Substitutions in a nanobody modelled against a HicA family toxin

The starting design is a 122-residue nanobody that sits against strands and an adjoining loop of its target, a bacterial HicA family toxin from a type II toxin-antitoxin system. All structures and binding effects described here are computed, and none has been measured in a laboratory.

Target sequence: MKAREFDSVVAKFRMETRHGRDLHAWLTYEGKVLVRTKRSGGRDDHPKDLVRSQLKLDEQQLHAAIRCTFGREDYLAHLRKKGII

Starting nanobody: QVQLQESGGGLVQAGGSLRLSCAASGNIYSPYVSGWYRQAPGKEREFVASINSGGFTEYADSVKGRFTISRDNAKNTVYLQMNSLKPEDTAVYYCAVLEIFVGDYFREYQYWGQGTQVTVSS

Modelled complex:
């Protein structure tokens, strides 16, 4: 996946971020880290399957988060359905 | 090492108010999340409220509208203002801090206070 696609998903989910050697993104829920992911700085070809797995998404959901309207509330609802929250 | 010390607990009548404080000693590295949890006798510890580095707050449904979490960064202190207290709020209240990073990598380490008793009488 492209860096812009990664950053779009992070923004849609309103994840916290920190720049360093990598761009880290995470979501806290009830005072704990719920999910986390990262990408290398300014590079293309980030491992899409790894990012998807770390965010606990299927392929269609990640596609919708990149291109469509799958945002934070949809993401939290998904995690509730999985019993993660 | 970070040490957390709660204060402000005590005995209060139903409908009353208390303000809990959690003072941190030592360095807490940003980003971090501060929170309050409570445990009544014979029950599991439950989430009450949290505030992240950006100032976003979360509350358990049972305390929404009655409790307010806030932070004073200059004093390295987190507060829980508890209004309209009910007997069901009786518990030991713990503050906690979750550090997210050490340097450039995740280090999810949680520090806990010793707890302060809150007792709400009818």
């Amino acid at each position: 996946m492209k860096a812009r696609e990664f950053d779009s998903v992070v923004a849609k989910f309103r994840m916290e971020t920190r720049h360093g050697r990598d761009l880290h993104a995470w979501l806290t829920y009830e005072g704990k880290v719920l999910v986390r992911t990262k990408r290398s700085g300014g590079r293309d070809d980030h491992p899409k399957d790894l990012v998807r797995s770390q965010l606990k998404l299927d392929e269609q959901q990640l596609h919708a988060a990149i291109r469509c309207t799958f945002g934070r509330e949809d993401y939290l609802a998904h995690l509730r359905k999985k019993g993660i929250i | 090492q970070v040490q957390l010390q709660e204060s402000g607990g005590g005995l209060v009548q139903a409908g009353g108010s208390l303000r809990l404080s959690c003072a941190a000693s030592g360095n807490i590295y940003s980003p971090y999340v501060s929170g309050w949890y409570r445990q009544a006798p014979g029950k599991e510890r439950e989430f009450v409220a949290s505030i992240n580095s950006g100032g976003f707050t979360e509350y358990a449904d049972s305390v929404k509208g009655r409790f307010t979490i806030s932070r004073d960064n200059a004093k390295n202190t987190v507060y829980l203002q508890m209004n309209s207290l009910k007997p069901e709020d009786t518990a030991v209240y713990y503050c906690a801090v979750l550090e997210i990073f050490v340097g450039d990598y995740f280090r999810e380490y949680q520090y806990w206070g010793q707890g302060t008793q809150v007792t709400v009488s009818s």

Numbering runs sequentially along each chain, without an antibody scheme. The binder's CDR3 gathers I100, F101 and F106 around target W26, joined by P31 from CDR1. In CDR2, N52 rests against target E16, while E58 and the framework residues Y37 and F47 meet the target loop at E30. Each round modifies the best design so far, called the incumbent.

Round 1 tries E58D in CDR2, where the glutamate lies against target Y29 and hydrogen-bonds to the backbone of target E30. For this variant, predicted affinity holds steady, and the incumbent stays. The aspartate keeps the hydrogen bond and leans on target E30 instead of Y29, so the shorter acid appears to have enough reach.

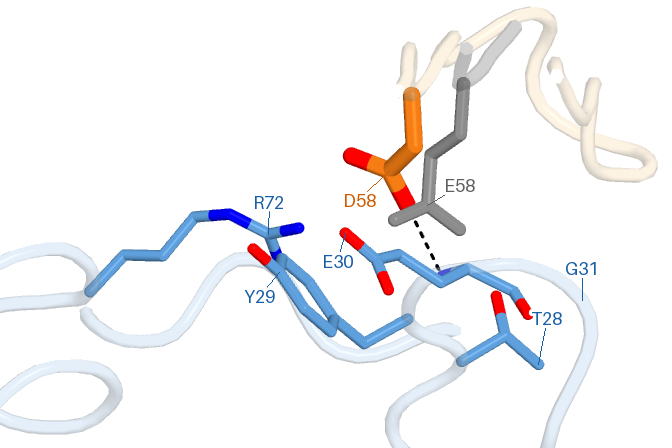
E58D near target Y29, E30 and R72, with the old side chain gray, the new one orange and target residues blue. In every panel, a dashed line is a polar contact in that particular model; some don't hold up in repeat predictions, and the text doesn't count them.

Round 2 makes I100T in CDR3, replacing an isoleucine that touches target W26. Modelled binding deteriorates versus the incumbent. The threonine still meets the tryptophan, but binder F106 leaves it and binder L98 leaves target K32. CDR2 gains contacts with target E16 and R14, apparently too little to offset a smaller, more polar side chain beside the aromatic ring.

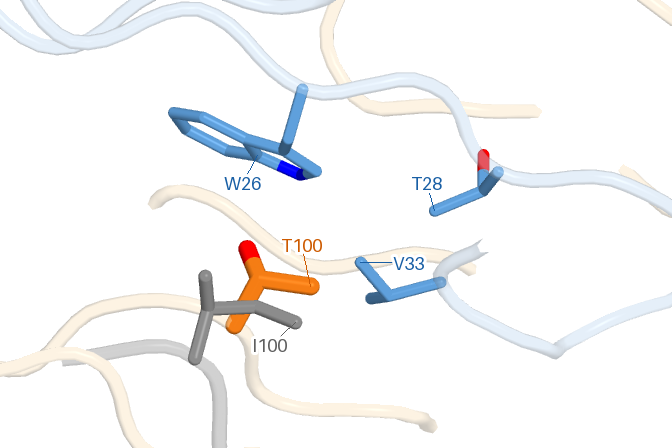
I100T beside target W26, T28 and V33.

Round 3 tests F56I, at a CDR2 phenylalanine with no consistent target contact. The substitution is expected to leave the strength of the complex about unchanged, and it is not kept. The isoleucine also stays clear of the target, which probably explains the indifference.

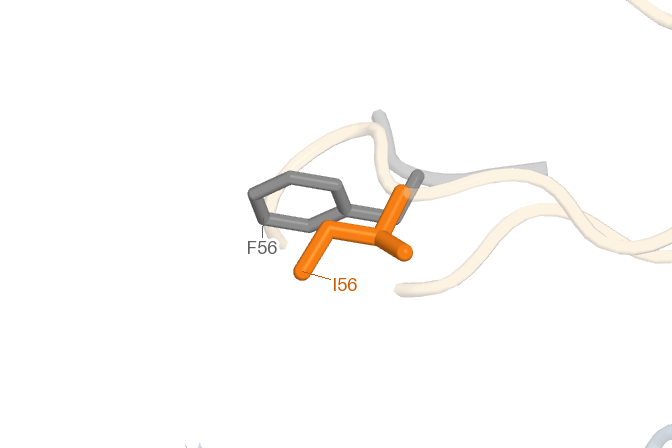
F56I, with no target residue close enough to be drawn.

Round 4 introduces F106Y in CDR3, where the phenylalanine lies against target W26 and R36. Calculations indicate that it is roughly neutral toward complex formation, so F106 stays. The tyrosine holds target R36 but loses W26, while binder I100 picks up target V33, in what may be an even trade.

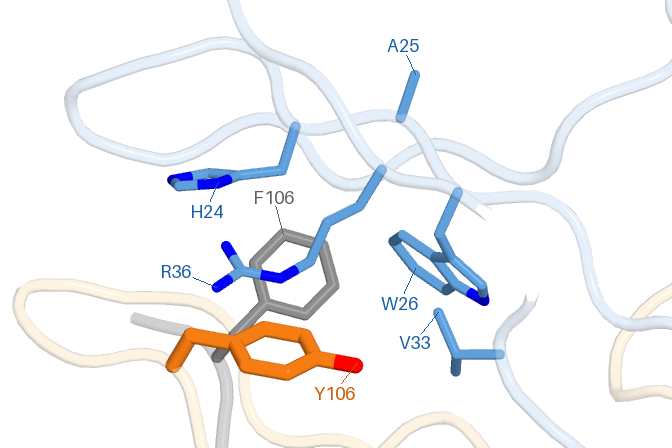
F106Y with target H24, W26, V33 and R36.

Round 5 pairs S53K with E58Y in CDR2. The serine only grazes target E16, while the glutamate engages target Y29 and the E30 backbone. Predicted binding after these substitutions deteriorates sharply. The lysine remains marginal, and the tyrosine gives up the glutamate's contacts to touch and hydrogen-bond with target R72. In CDR3, V102 displaces F101 from target R18, H24 and W26. Losing the hold on the target loop may shift the whole binder, though neither substitution can be blamed alone.

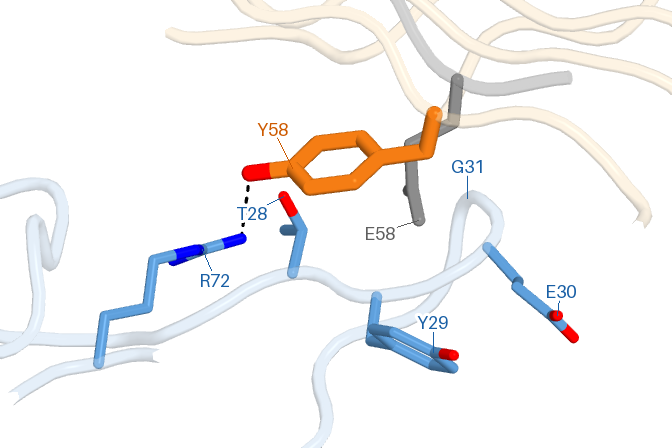
E58Y near target Y29, E30 and R72.

Round 6 makes E58V, replacing the same binder glutamate at target Y29 and E30. Carrying it, the binder forms a modelled interaction weaker than the incumbent's. Valine still touches target Y29, but its side chain cannot hydrogen-bond to the E30 backbone, and binder F101 again loses its contacts. This suggests that the acid helps position the binder as far away as CDR3.

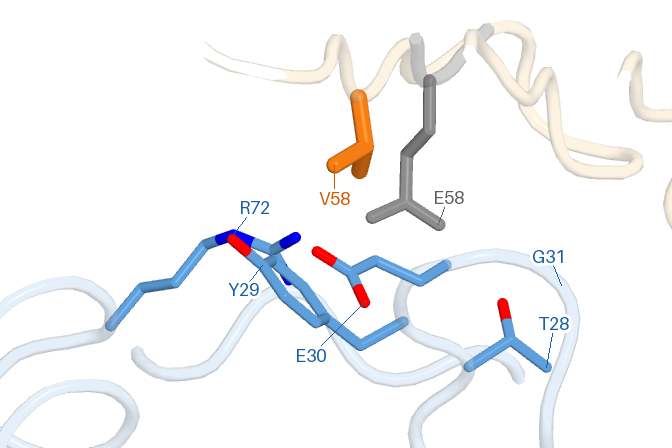
E58V beside target T28, Y29, E30 and R72.

Round 7 combines F56I and E58D, changing the CDR2 phenylalanine that has no regular partner and the glutamate that meets target Y29 and E30. For this double variant, predicted affinity improves, and it becomes the incumbent. Binder I56 now reaches target R72, and D58 touches both target Y29 and E30 while keeping the backbone hydrogen bond. New hydrogen bonds join binder S50 to the target G31 backbone and the binder S53 backbone to target E16, while binder Y37 and L98 release target E30 and K32, respectively. Each substitution is neutral alone, so the two smaller side chains together probably let CDR2 settle more closely.

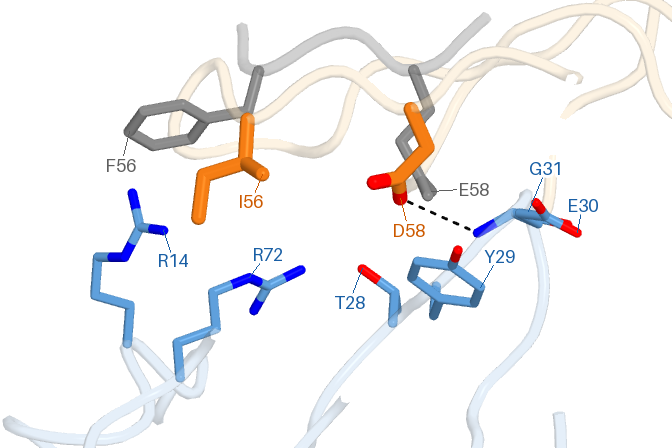
F56I and E58D with target R14, Y29, E30 and R72.

Round 8 adds L98F to this incumbent, at a CDR3 leucine that brushes target G31, K32 and V33. Computed binding deteriorates severely versus the incumbent. The variant cannot be placed reliably on the target, so there are no contacts to interpret. One possibility is that the space beside the target loop is too tight for a ring.

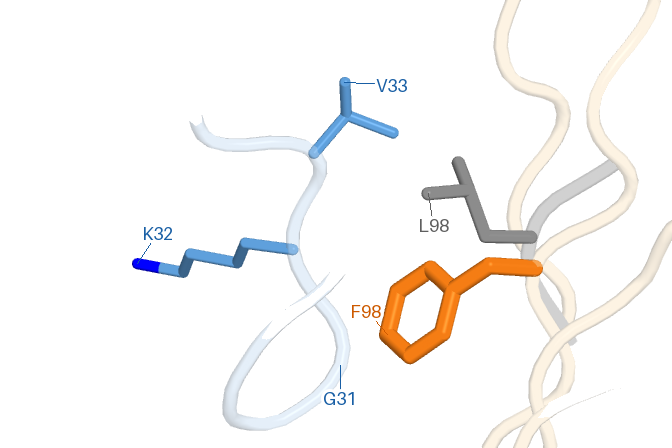
L98F next to target G31, K32 and V33.

Round 9 brings together N52P in CDR2 and I100Y in CDR3, whose original residues touch target E16 and W26, respectively. The pair is expected to weaken the complex greatly. No dependable binding arrangement emerges. Proline could distort CDR2 and tyrosine could crowd the target tryptophan, but their effects cannot be separated.

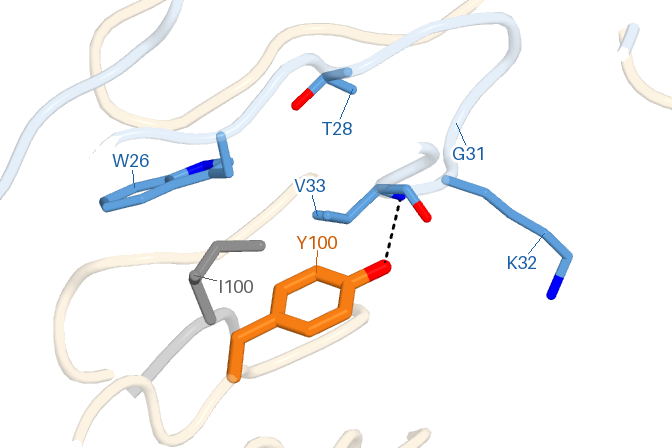
I100Y with target W26, T28, K32 and V33.

Round 10 tries S50D with G103T. Binder S50 hydrogen-bonds to the target G31 backbone, and the backbone of binder G103 bonds to target R18. Calculations indicate that the pair strongly disfavors complex formation. The binder's placement becomes uncertain. An acid near target E30 could be repelled, or a branched residue could strain the CDR3 backbone, but both explanations are conjecture.

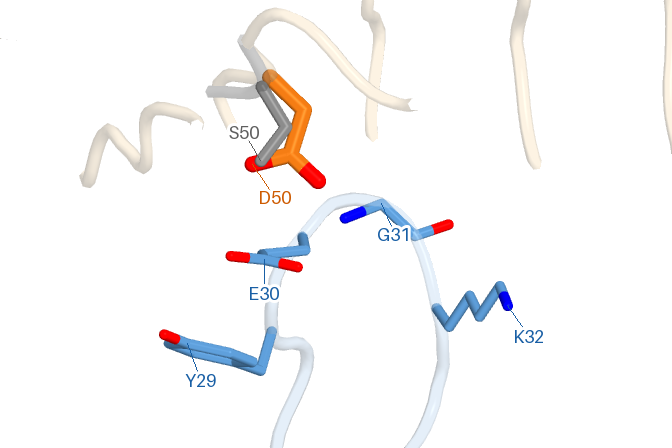
S50D near target Y29, E30, G31 and K32, with the variant laid onto the earlier design's pose.

Round 11 makes I56V and D58I in CDR2, where the isoleucine touches target R72 and the aspartate engages target Y29 and E30. Modelled binding after these substitutions deteriorates. V56 only skims target R14 and R72, and I58 keeps target Y29 without the bond to E30. Binder S50 loses its hydrogen bond and F101 slips off target R18 and H24, although binder Y37 and S53 gain hydrogen bonds. The resemblance to E58V points to the missing acid, but the smaller residue at 56 may contribute.

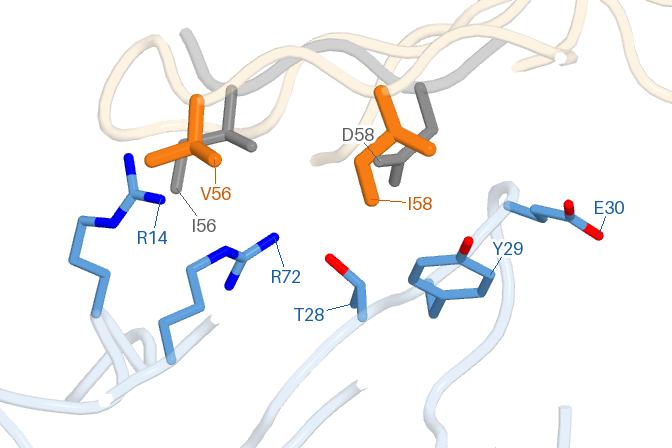
I56V and D58I with target R14, Y29, E30 and R72.

Round 12 couples D58S with F101N, replacing the binder aspartate at target Y29 and E30 and the ring that spans target R18, H24 and W26. Carrying both, the binder forms a predicted interaction weaker than the incumbent's. The serine hardly reaches its neighbors, and the asparagine finds no lasting partner. Target R18 loses its hydrogen bond with binder G103 and a salt bridge with binder D104. The binder seems to loosen at both sites, with each substitution's share unknown.

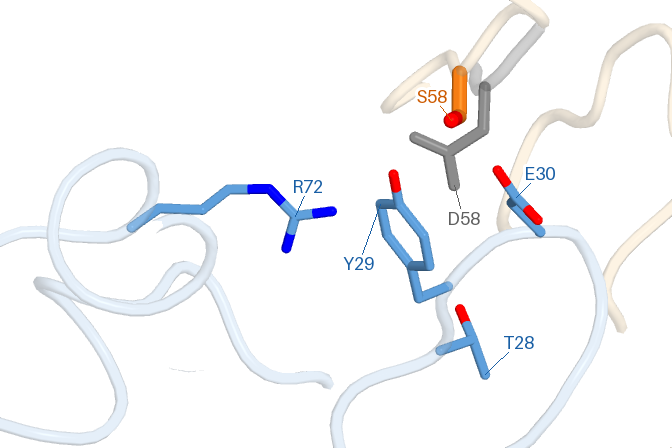
D58S beside target T28, Y29, E30 and R72.

Round 13 tests G103H, at the CDR3 glycine whose backbone hydrogen-bonds to target R18. For this variant, predicted affinity declines steeply. The histidine makes no persistent contact, and the salt bridge from binder D104 to target R18 disappears along with the backbone bond. Glycine probably permits a loop shape that larger residues resist, which would also fit the result with G103T.

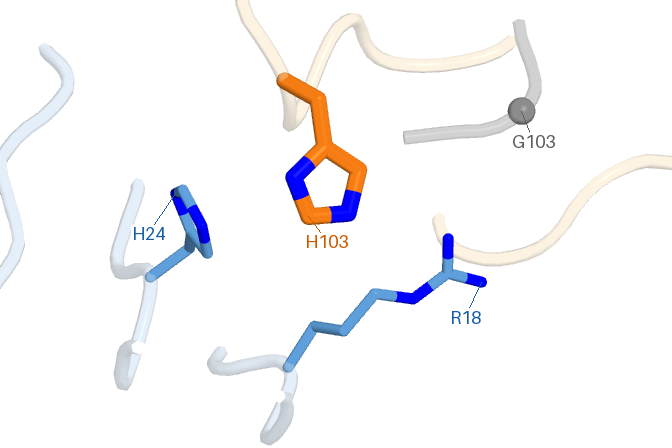
G103H near target R18 and H24, with the old binder laid onto the new pose.

Round 14 introduces S50R in CDR2, where the serine bonds to the backbone of target G31. Modelled binding falls far below the incumbent's. No trustworthy placement is found, so contacts cannot explain the loss. Arginine may simply be too large here, and the earlier variant containing S50D is also consistent with a need for a small, uncharged residue.

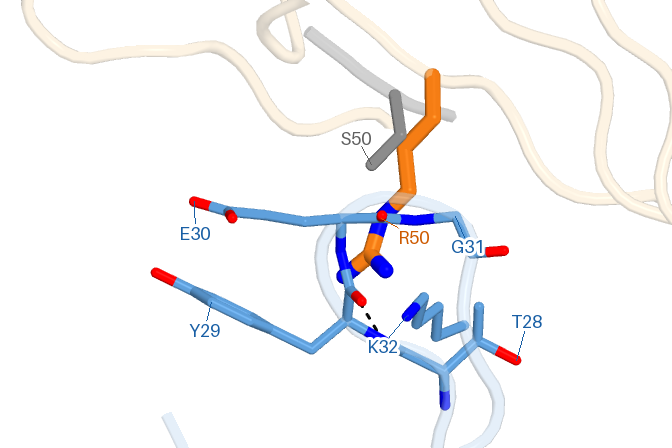
S50R with target T28, E30, G31 and K32.

Round 15 makes S30G, at a CDR1 serine without a regular target contact. It is expected to leave the complex about as strong as before and is not carried forward. The glycine is equally uninvolved. Binder P31 gains contact with target R18 and binder S50 with target E30, apparently to little effect.

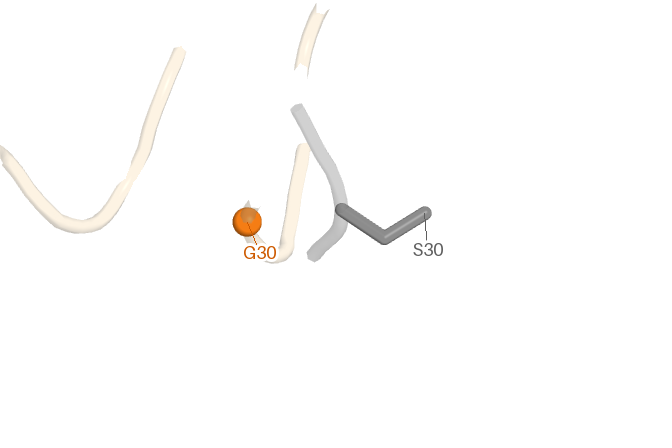
S30G, with no target residue near enough to show.

Round 16 tries I56L, at the CDR2 isoleucine resting on target R72. Calculations indicate that it is about neutral toward complex formation, and I56 stays. Leucine touches the same arginine, and binder Y37 regains its bond to the target E30 backbone. Either aliphatic shape seems to serve.

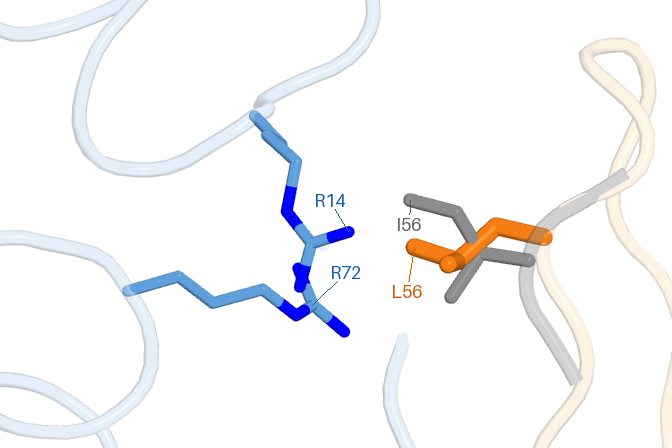
I56L beside target R14 and R72.

Round 17 tests E99L, at a CDR3 glutamate with no sustained target contact. Predicted binding after this substitution improves, and the variant becomes the incumbent. The leucine does not engage the target either, but binder S50 now touches target E30 and binder S53 adds a hydrogen bond to target E16. These contacts do not clearly explain the gain, since each also appears in variants that fare no better. An indirect effect on CDR3 shape or charge is possible.

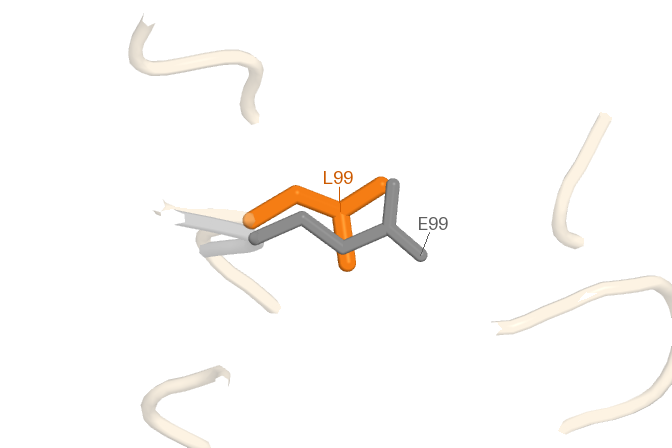
E99L, with no target residue within drawing range.

The best design overall carries F56I, E58D and E99L. It is predicted to bind better than the starting nanobody, with moderate confidence in the modelled interface.

Final nanobody: QVQLQESGGGLVQAGGSLRLSCAASGNIYSPYVSGWYRQAPGKEREFVASINSGGITDYADSVKGRFTISRDNAKNTVYLQMNSLKPEDTAVYYCAVLLIFVGDYFREYQYWGQGTQVTVSS

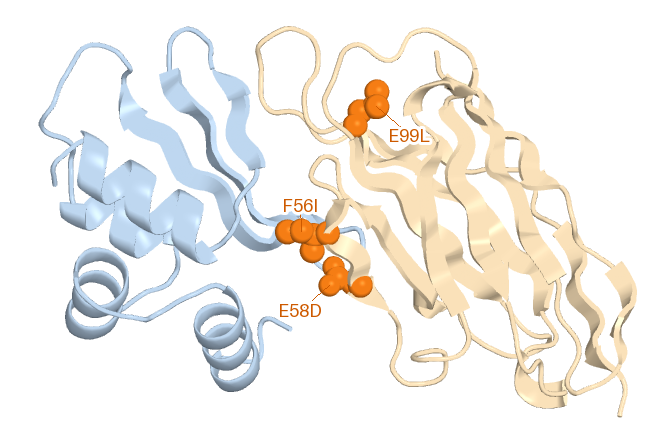
The whole final complex, with the target pale blue, the binder pale orange and the side chains changed by F56I, E58D and E99L as orange spheres.

Against this target, the predictions favor a binder that holds both the E30 loop and the strand surface around W26 and R18. At the loop, they favor an acid at binder position 58 that bonds to the target E30 backbone, best as aspartate paired with isoleucine or leucine at 56 against target R72. A small serine at binder position 50 fits beside target G31, while binder N52 and S53 engage target E16. On the strands, the favored CDR3 keeps hydrophobic I100 and aromatic F101 against target W26, phenylalanine or tyrosine at 106 against target R36, and glycine at 103 for the backbone bond to target R18. Leucine is preferred to glutamate at binder position 99, despite lacking a direct contact.

The predictions argue against removing the binder's acid at 58, putting polar threonine at 100, or adding bulk at 50, 98 or 103. S50D, N52P, S53K, I100Y, F101N and G103T also warrant caution, although each is seen only alongside another substitution.